Researcher: The target is a bacterial protein, the T6SS transcription factor RovC-like DNA binding domain-containing protein.

Target sequence: MVRRPRPSPDPNIIACAPDVPELTDYDYTLFICYVRLLDAEKEGADWREVAKIVLKADPDRDFVYAKRCYDTHLARAHWMTKHGYRHLLREADDEW

The starting design is a 64-residue minibinder: MSEKTRQLFKKLDSLLDHPQENKKAIRSTIKEIYSELRKSKDDTTPFLFAVIRIVEHVVDRIFN

Co-folded model of the target and the binder:
């Protein structure tokens, strides 16, 4: 059985987060970032600083890229709190 | 992952089937999981912390 990758403190971040109804290997590598995005949103942090620091996507260098990266990854993090968490809890038992 | 930690995550998943009815038990189980994870040096521990942090955001959304 193929095992999921471990979460990474410094993952490879793509321009657009997944938009599928299932957990992906990318999501497993990004869990720490998803948590940081959710924490920052709860604290009311400026999305521009969050994109730069958490996602390495500087809006001053490329506004369109940084905004898309931020919006899609935050939406994916929210998908995790609405749907993905049930899969996470069940896969955690199998995977770890 | 220890057997105790595994059982706590299974309990949490079951409680989340009926979150409004299980609010106190959900919060208590999350606290127990954090206590177990602080004791652990297992290579799965960072992943399990991330999972429980995501669950805390779920709880905040549901109960607020």
């Amino acid at each position: 059985m193929v095992r999921r990758p471990r979460p990474s403190p410094d993952p490879n971040i793509i321009a657009c987060a997944p938009d599928v109804p299932e957990l992906t290997d990318y999501d497993y590598t990004l869990f720490i970032c998803y948590v940081r995005l959710l924490d920052a949103e709860k604290e009311g942090a400026d999305w521009r600083e969050v994109a730069k620091i958490v996602l390495k996507a500087d809006p001053d260098r490329d506004f369109v890229y940084a905004k898309r990266c931020y919006d899609t990854h935050l939406a994916r993090a929210h998908w995790m709190t609405k749907h993905g968490y049930r899969h996470l809890l069940r896969e955690a038992d199998d995977e770890w | 992952m220890s057997e105790k930690t595994r059982q706590l995550f299974k309990k949490l998943d079951s409680l989340l089937d009926h979150p409004q009815e299980n609010k106190k038990a959900i919060r208590s189980t999350i606290k127990e999981i954090y206590s177990e994870l602080r004791k652990s040096k297992d290579d799965t521990t960072p992943f399990l912390f991330a999972v429980i942090r995501i669950v805390e955001h779920v709880v905040d959304r549901i109960f607020n």

How does it sit on the target?

Modeller: The structures and effects on binding here are all computational predictions, with nothing measured. On binder helix 1, F9 and L16 meet target L89 and Y85, while D13 and D17 pair with target R86. Binder helix 3 lays F47, V51 and I54 along a largely hydrophobic surface that includes target Y28, F31, M80, L88 and W96. Further along, binder R53 and D60 form salt bridges with target D39 and K42.

Researcher: The first candidate is L16F+V58A. Binder L16 rests against target Y85, and V58 against target T81 and Y85. What happens?

Modeller: It scores above the start and becomes the incumbent. F16 spans target Y85, R86 and L89, with a backbone hydrogen bond to R86, while A58 keeps the valine's partners. The ring's wider coverage may help, but neither mutation can be credited separately.

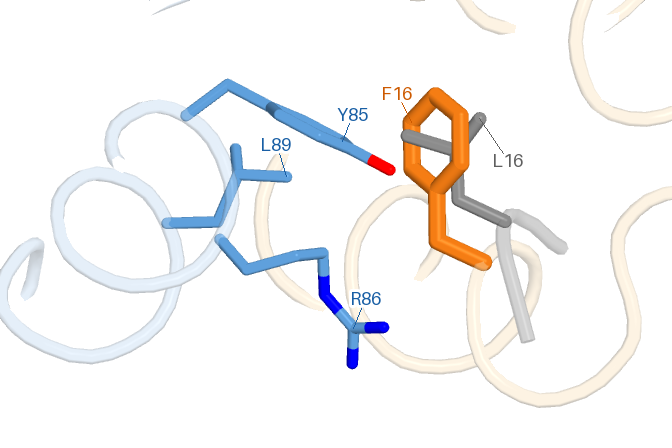
L16F beside target Y85, R86 and L89, with the old side chain gray, the new one orange and target residues blue. Each close-up shows one of several predicted models, with close polar atoms joined by dashes; the text goes by what most predictions agree on, which may be fewer bonds.

Researcher: In that incumbent, binder F47 lies among target P7, Y28, F31 and W96. What about F47L?

Modeller: It is predicted to improve binding and is carried forward. L47 keeps those neighbours and reaches target R6, although binder M1 and F9 lose touch with target W96. A smaller, more flexible side chain may fit this aromatic cluster more easily.

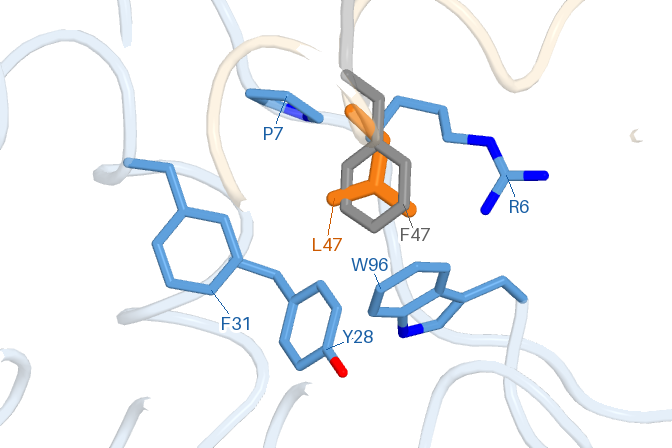
F47L among target R6, P7, Y28, F31 and W96.

Researcher: Binder I54 now contacts target F31, M80 and L88. How does I54M fare?

Modeller: It scores below the incumbent. Methionine gives up target L88 for V35, L38 and T81, while binder L47 loses target R6, Y28 and F31. The longer side chain may reach further at the cost of how helix 3 sits elsewhere.

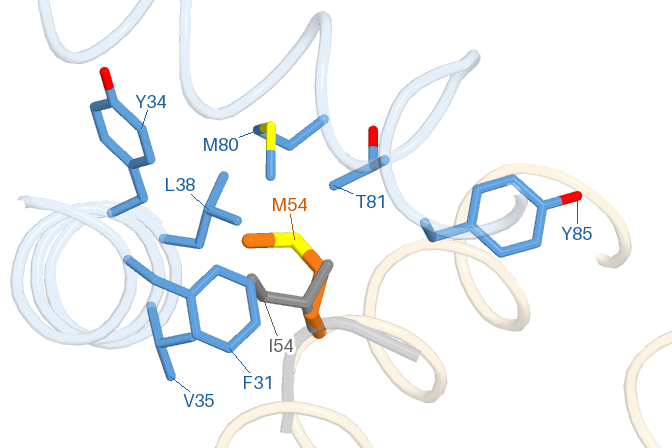
I54M with target F31, V35, L38, M80 and T81.

Researcher: And R53K? The arginine leans on target V35 and pairs with D39.

Modeller: It scores about level, so R53 stays. Lysine keeps the V35 contact without the salt bridge, suggesting that this charge pair adds little.

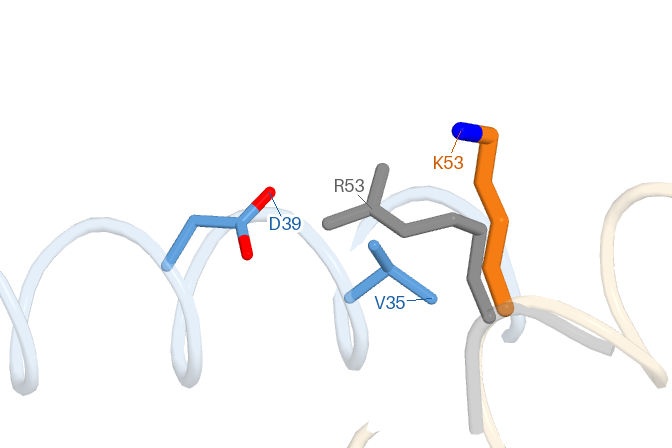
R53K beside target V35 and D39.

Researcher: Next is D13V+I62W. Binder D13 has a salt bridge and a backbone hydrogen bond to target R86 and touches L89. Binder I62, late in helix 3, only grazes target Y85.

Modeller: The pair is predicted to impair binding greatly. V13 touches target L89 and R90 but loses the links to R86, while W62 hydrogen-bonds to target Y85. Valine's poor fit in helices or tryptophan's bulk could be responsible, and this candidate cannot separate them.

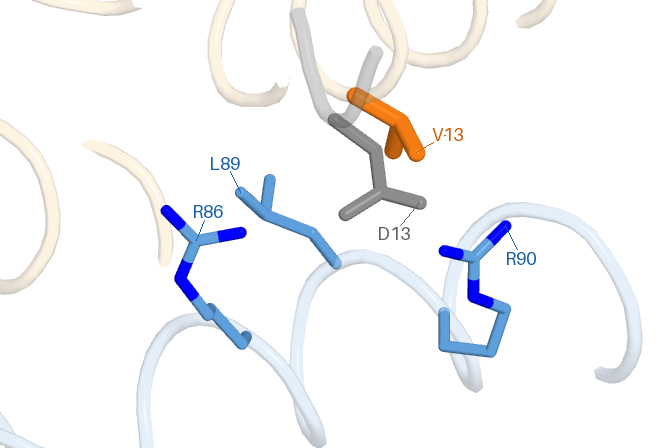
D13V near target R86, L89 and R90.

Researcher: What of D17Y+L47W? Binder D17 pairs with target R86, and L47 sits among target R6, P7, Y28, F31 and W96.

Modeller: This scores below the incumbent. Y17 merely brushes target R86 and R90, binder F16 loses its backbone hydrogen bond to R86, and W47 no longer reaches target R6. Either a looser hold on R86 or crowding at position 47 might explain it.

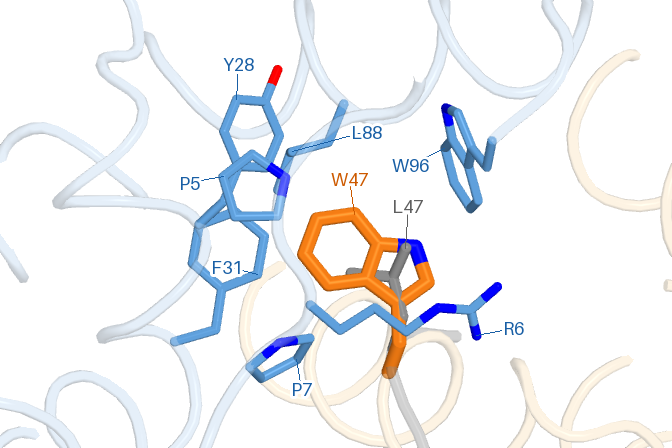
L47W with target R6, P7, Y28, F31 and W96.

Researcher: Binder L48, on helix 3, lies against target W96. What does L48A do?

Modeller: It is predicted to improve binding, giving a new incumbent. Alanine still touches W96, and binder M1 and F9 regain it. M1 also meets target A92, while binder L47 loses target R6. Trimming the side chain plausibly lets the tryptophan settle between the binder's helices.

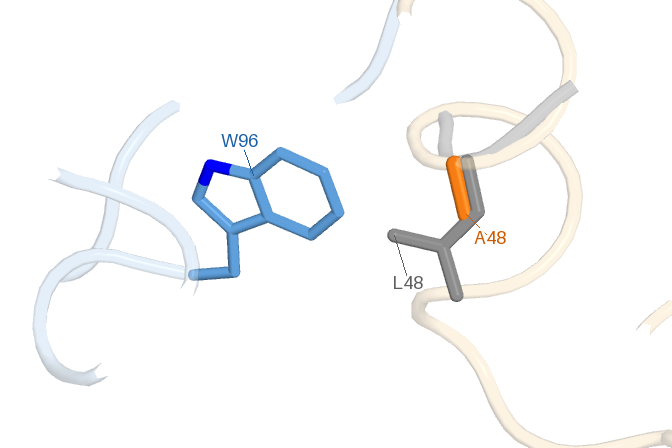
L48A next to target W96.

Researcher: With A48 in place, what about going back with L47F? The leucine touches target P7, Y28, F31 and W96.

Modeller: The reversal scores below the incumbent. Phenylalanine has the same partners, but binder M1 and F9 lose target A92, and binder D43 loses its salt bridge to target R3. Leucine is favored in both backgrounds, perhaps because the ring displaces nearby contacts.

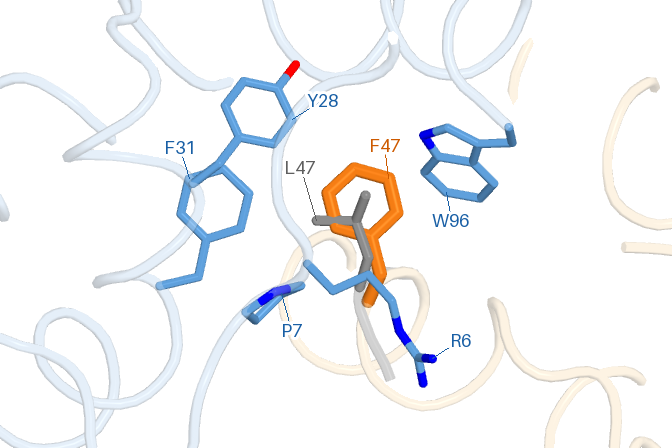
L47F among target R6, P7, Y28, F31 and W96.

Researcher: Binder R61, on helix 3, hydrogen-bonds to the backbone of target T81 and lies along K82. How does R61Y compare?

Modeller: Predicted binding is essentially unchanged, and R61 stays. Tyrosine keeps only the K82 contact, so the hydrogen bond seems dispensable.

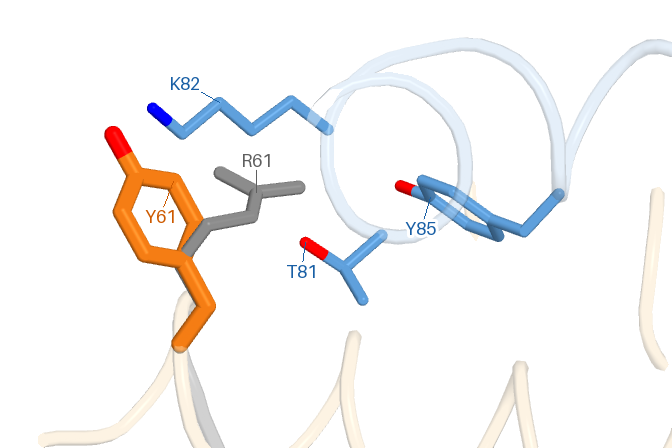
R61Y beside target T81, K82 and Y85.

Researcher: One helical turn back, binder H57 touches target L38 and T81 and hydrogen-bonds to D39. And H57N?

Modeller: It roughly ties with the incumbent and is not kept. Asparagine retains L38 and T81 and hydrogen-bonds to target K42 instead, so one polar link may substitute for another.

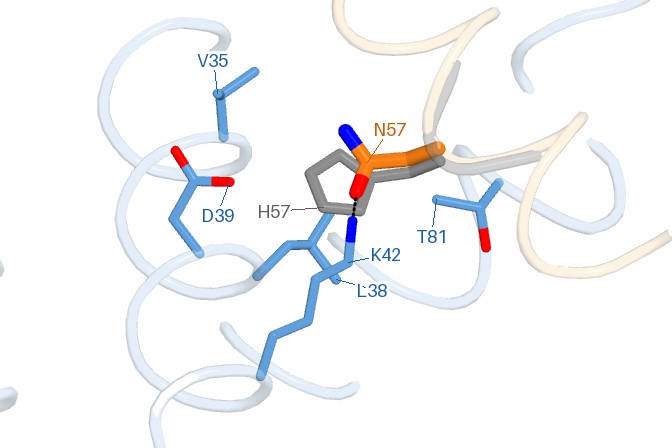
H57N with target L38, D39, K42 and T81.

Researcher: F16Y adds a hydroxyl to the binder ring covering target Y85, R86 and L89. What follows?

Modeller: It scores far below the incumbent. Y16 keeps the same partners and backbone hydrogen bond, and binder R61 rearranges its hydrogen bonds, so the contacts do not explain the drop. One possibility is that the hydroxyl sheds water without finding a partner.

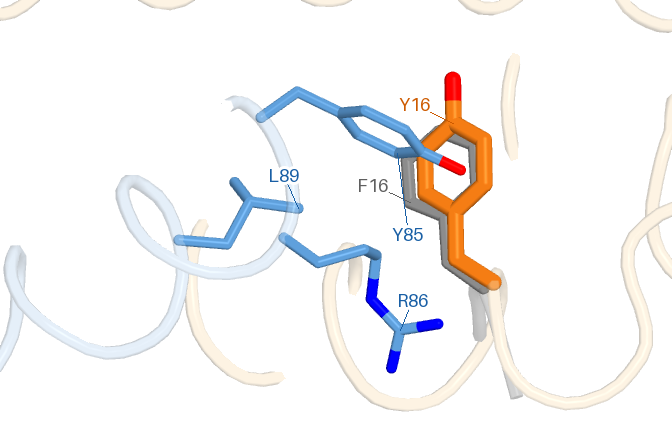
F16Y against target Y85, R86 and L89.

Researcher: R53M removes the charge from the binder residue that meets target V35 and D39. Does that matter?

Modeller: The prediction hardly moves, and the incumbent stands. Methionine loses the salt bridge but still lies against V35, which may be all this position needs.

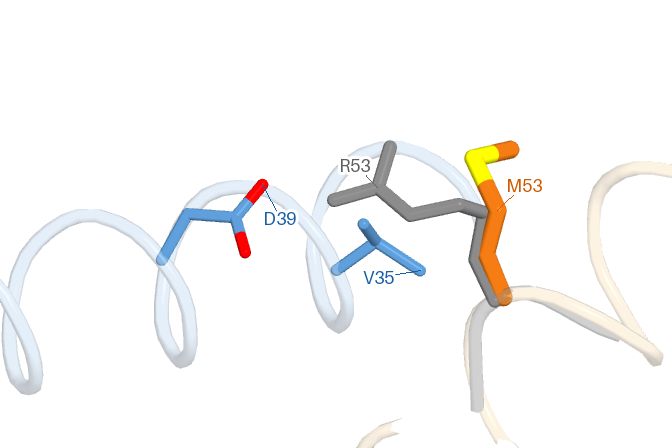
R53M beside target V35 and D39.

Researcher: Binder M1, in the N-terminal loop, touches target A92 and W96. How does M1Y do?

Modeller: It is predicted to impair binding severely. Tyrosine keeps W96 and hydrogen-bonds to the backbone of A92, but binder A48 loses W96. The rigid ring may disturb how that tryptophan sits.

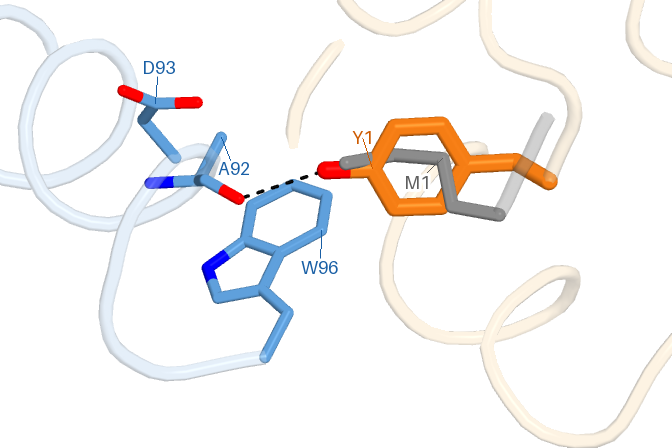
M1Y near target A92, D93 and W96.

Researcher: The binder's own R6, on helix 1, rests on target D93 and hydrogen-bonds to its backbone. What about R6G?

Modeller: It scores about the same and is not adopted. Glycine scarcely reaches D93, but binder K10 gains a salt bridge to that residue, which may compensate.

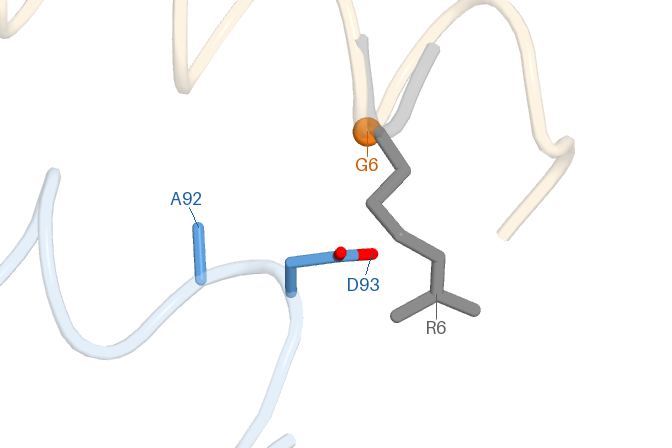
Binder R6G beside target A92 and D93.

Researcher: Binder D43, in the loop before helix 3, pairs with target R3 and R6 and has a backbone hydrogen bond to the latter. What does D43W give?

Modeller: It scores below the incumbent. Tryptophan finds no stable contact with the target. The likely cost is losing a negative charge beside the target's arginine-rich N-terminus.

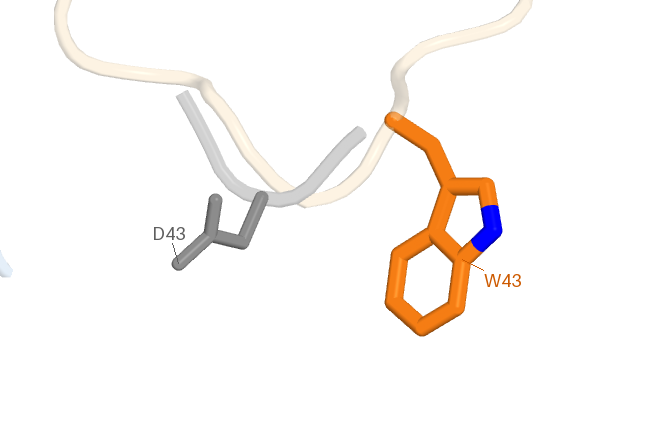
D43W, with the old binder laid onto the new pose and no target residue close enough to draw.

Researcher: R53F puts a ring where the binder's arginine meets target V35 and D39. How does it rank?

Modeller: About even, so the incumbent remains. Phenylalanine keeps V35 and drops the salt bridge. Like lysine and methionine, it offers a hydrocarbon surface, which apparently suffices.

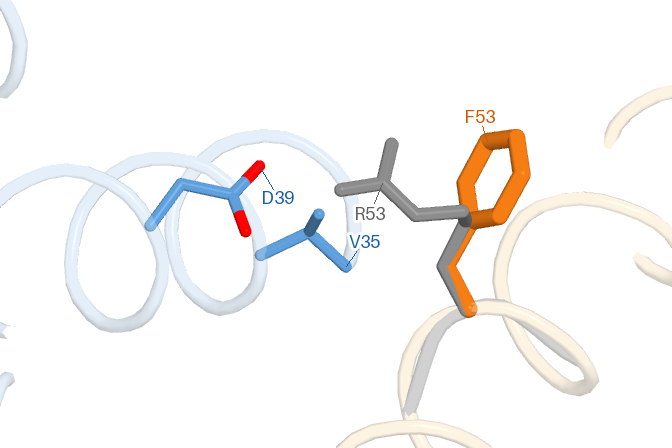
R53F next to target V35 and D39.

Researcher: And D13S, at the binder aspartate that pairs with target R86 and touches L89?

Modeller: There is little predicted change, and D13 stays. Serine loses the salt bridge but keeps the backbone hydrogen bond to R86 and the L89 contact. Loss of charge alone therefore seems unlikely to explain D13V+I62W.

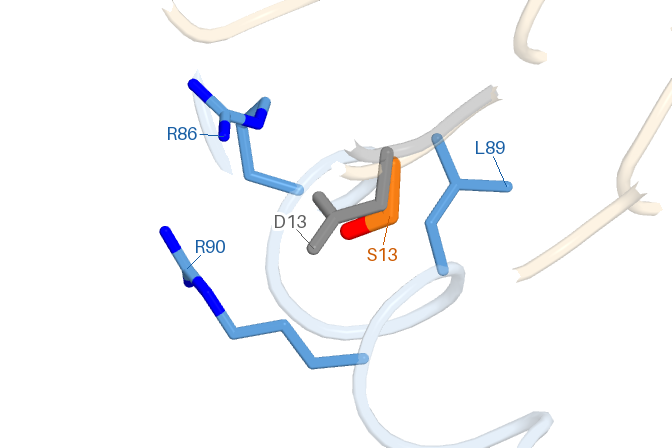
D13S near target R86, L89 and R90.

Researcher: Which design is best overall?

Modeller: The one carrying L16F+F47L+L48A+V58A. It scores far above the start, and its interface is predicted with confidence.

Final sequence: MSEKTRQLFKKLDSLFDHPQENKKAIRSTIKEIYSELRKSKDDTTPLAFAVIRIVEHAVDRIFN

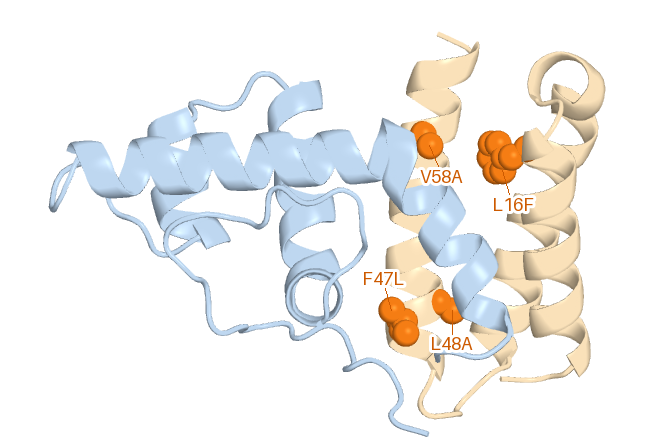
The whole final complex, with the target pale blue, the binder pale orange and side chains that differ from the start as orange spheres.

Researcher: What does this target want from a binder?

Modeller: The predictions favor hydrophobic side chains of carefully matched size. Around target W96 and the neighbouring Y28 and F31, that means methionine at binder position 1, leucine at 47 and alanine at 48. Isoleucine is preferred to methionine at 54, against target F31, M80 and L88. Over target Y85, R86 and L89, phenylalanine at 16 is strongly preferred to tyrosine, though its gain over leucine is seen only together with alanine at 58.

Among the charges, the clearest preference is for aspartate at binder position 43, facing target R3 and R6. Binder positions 6, 53, 57 and 61 tolerate the individual replacements tried, and 13 accepts serine, so a modelled salt bridge or hydrogen bond need not be important. The predictions disfavor tyrosine at 1 or 16, phenylalanine at 47, tryptophan at 43, and the combinations D13V+I62W and D17Y+L47W. A larger side chain can keep its own contacts while costing the binder others, so each mutation is best judged across the whole interface.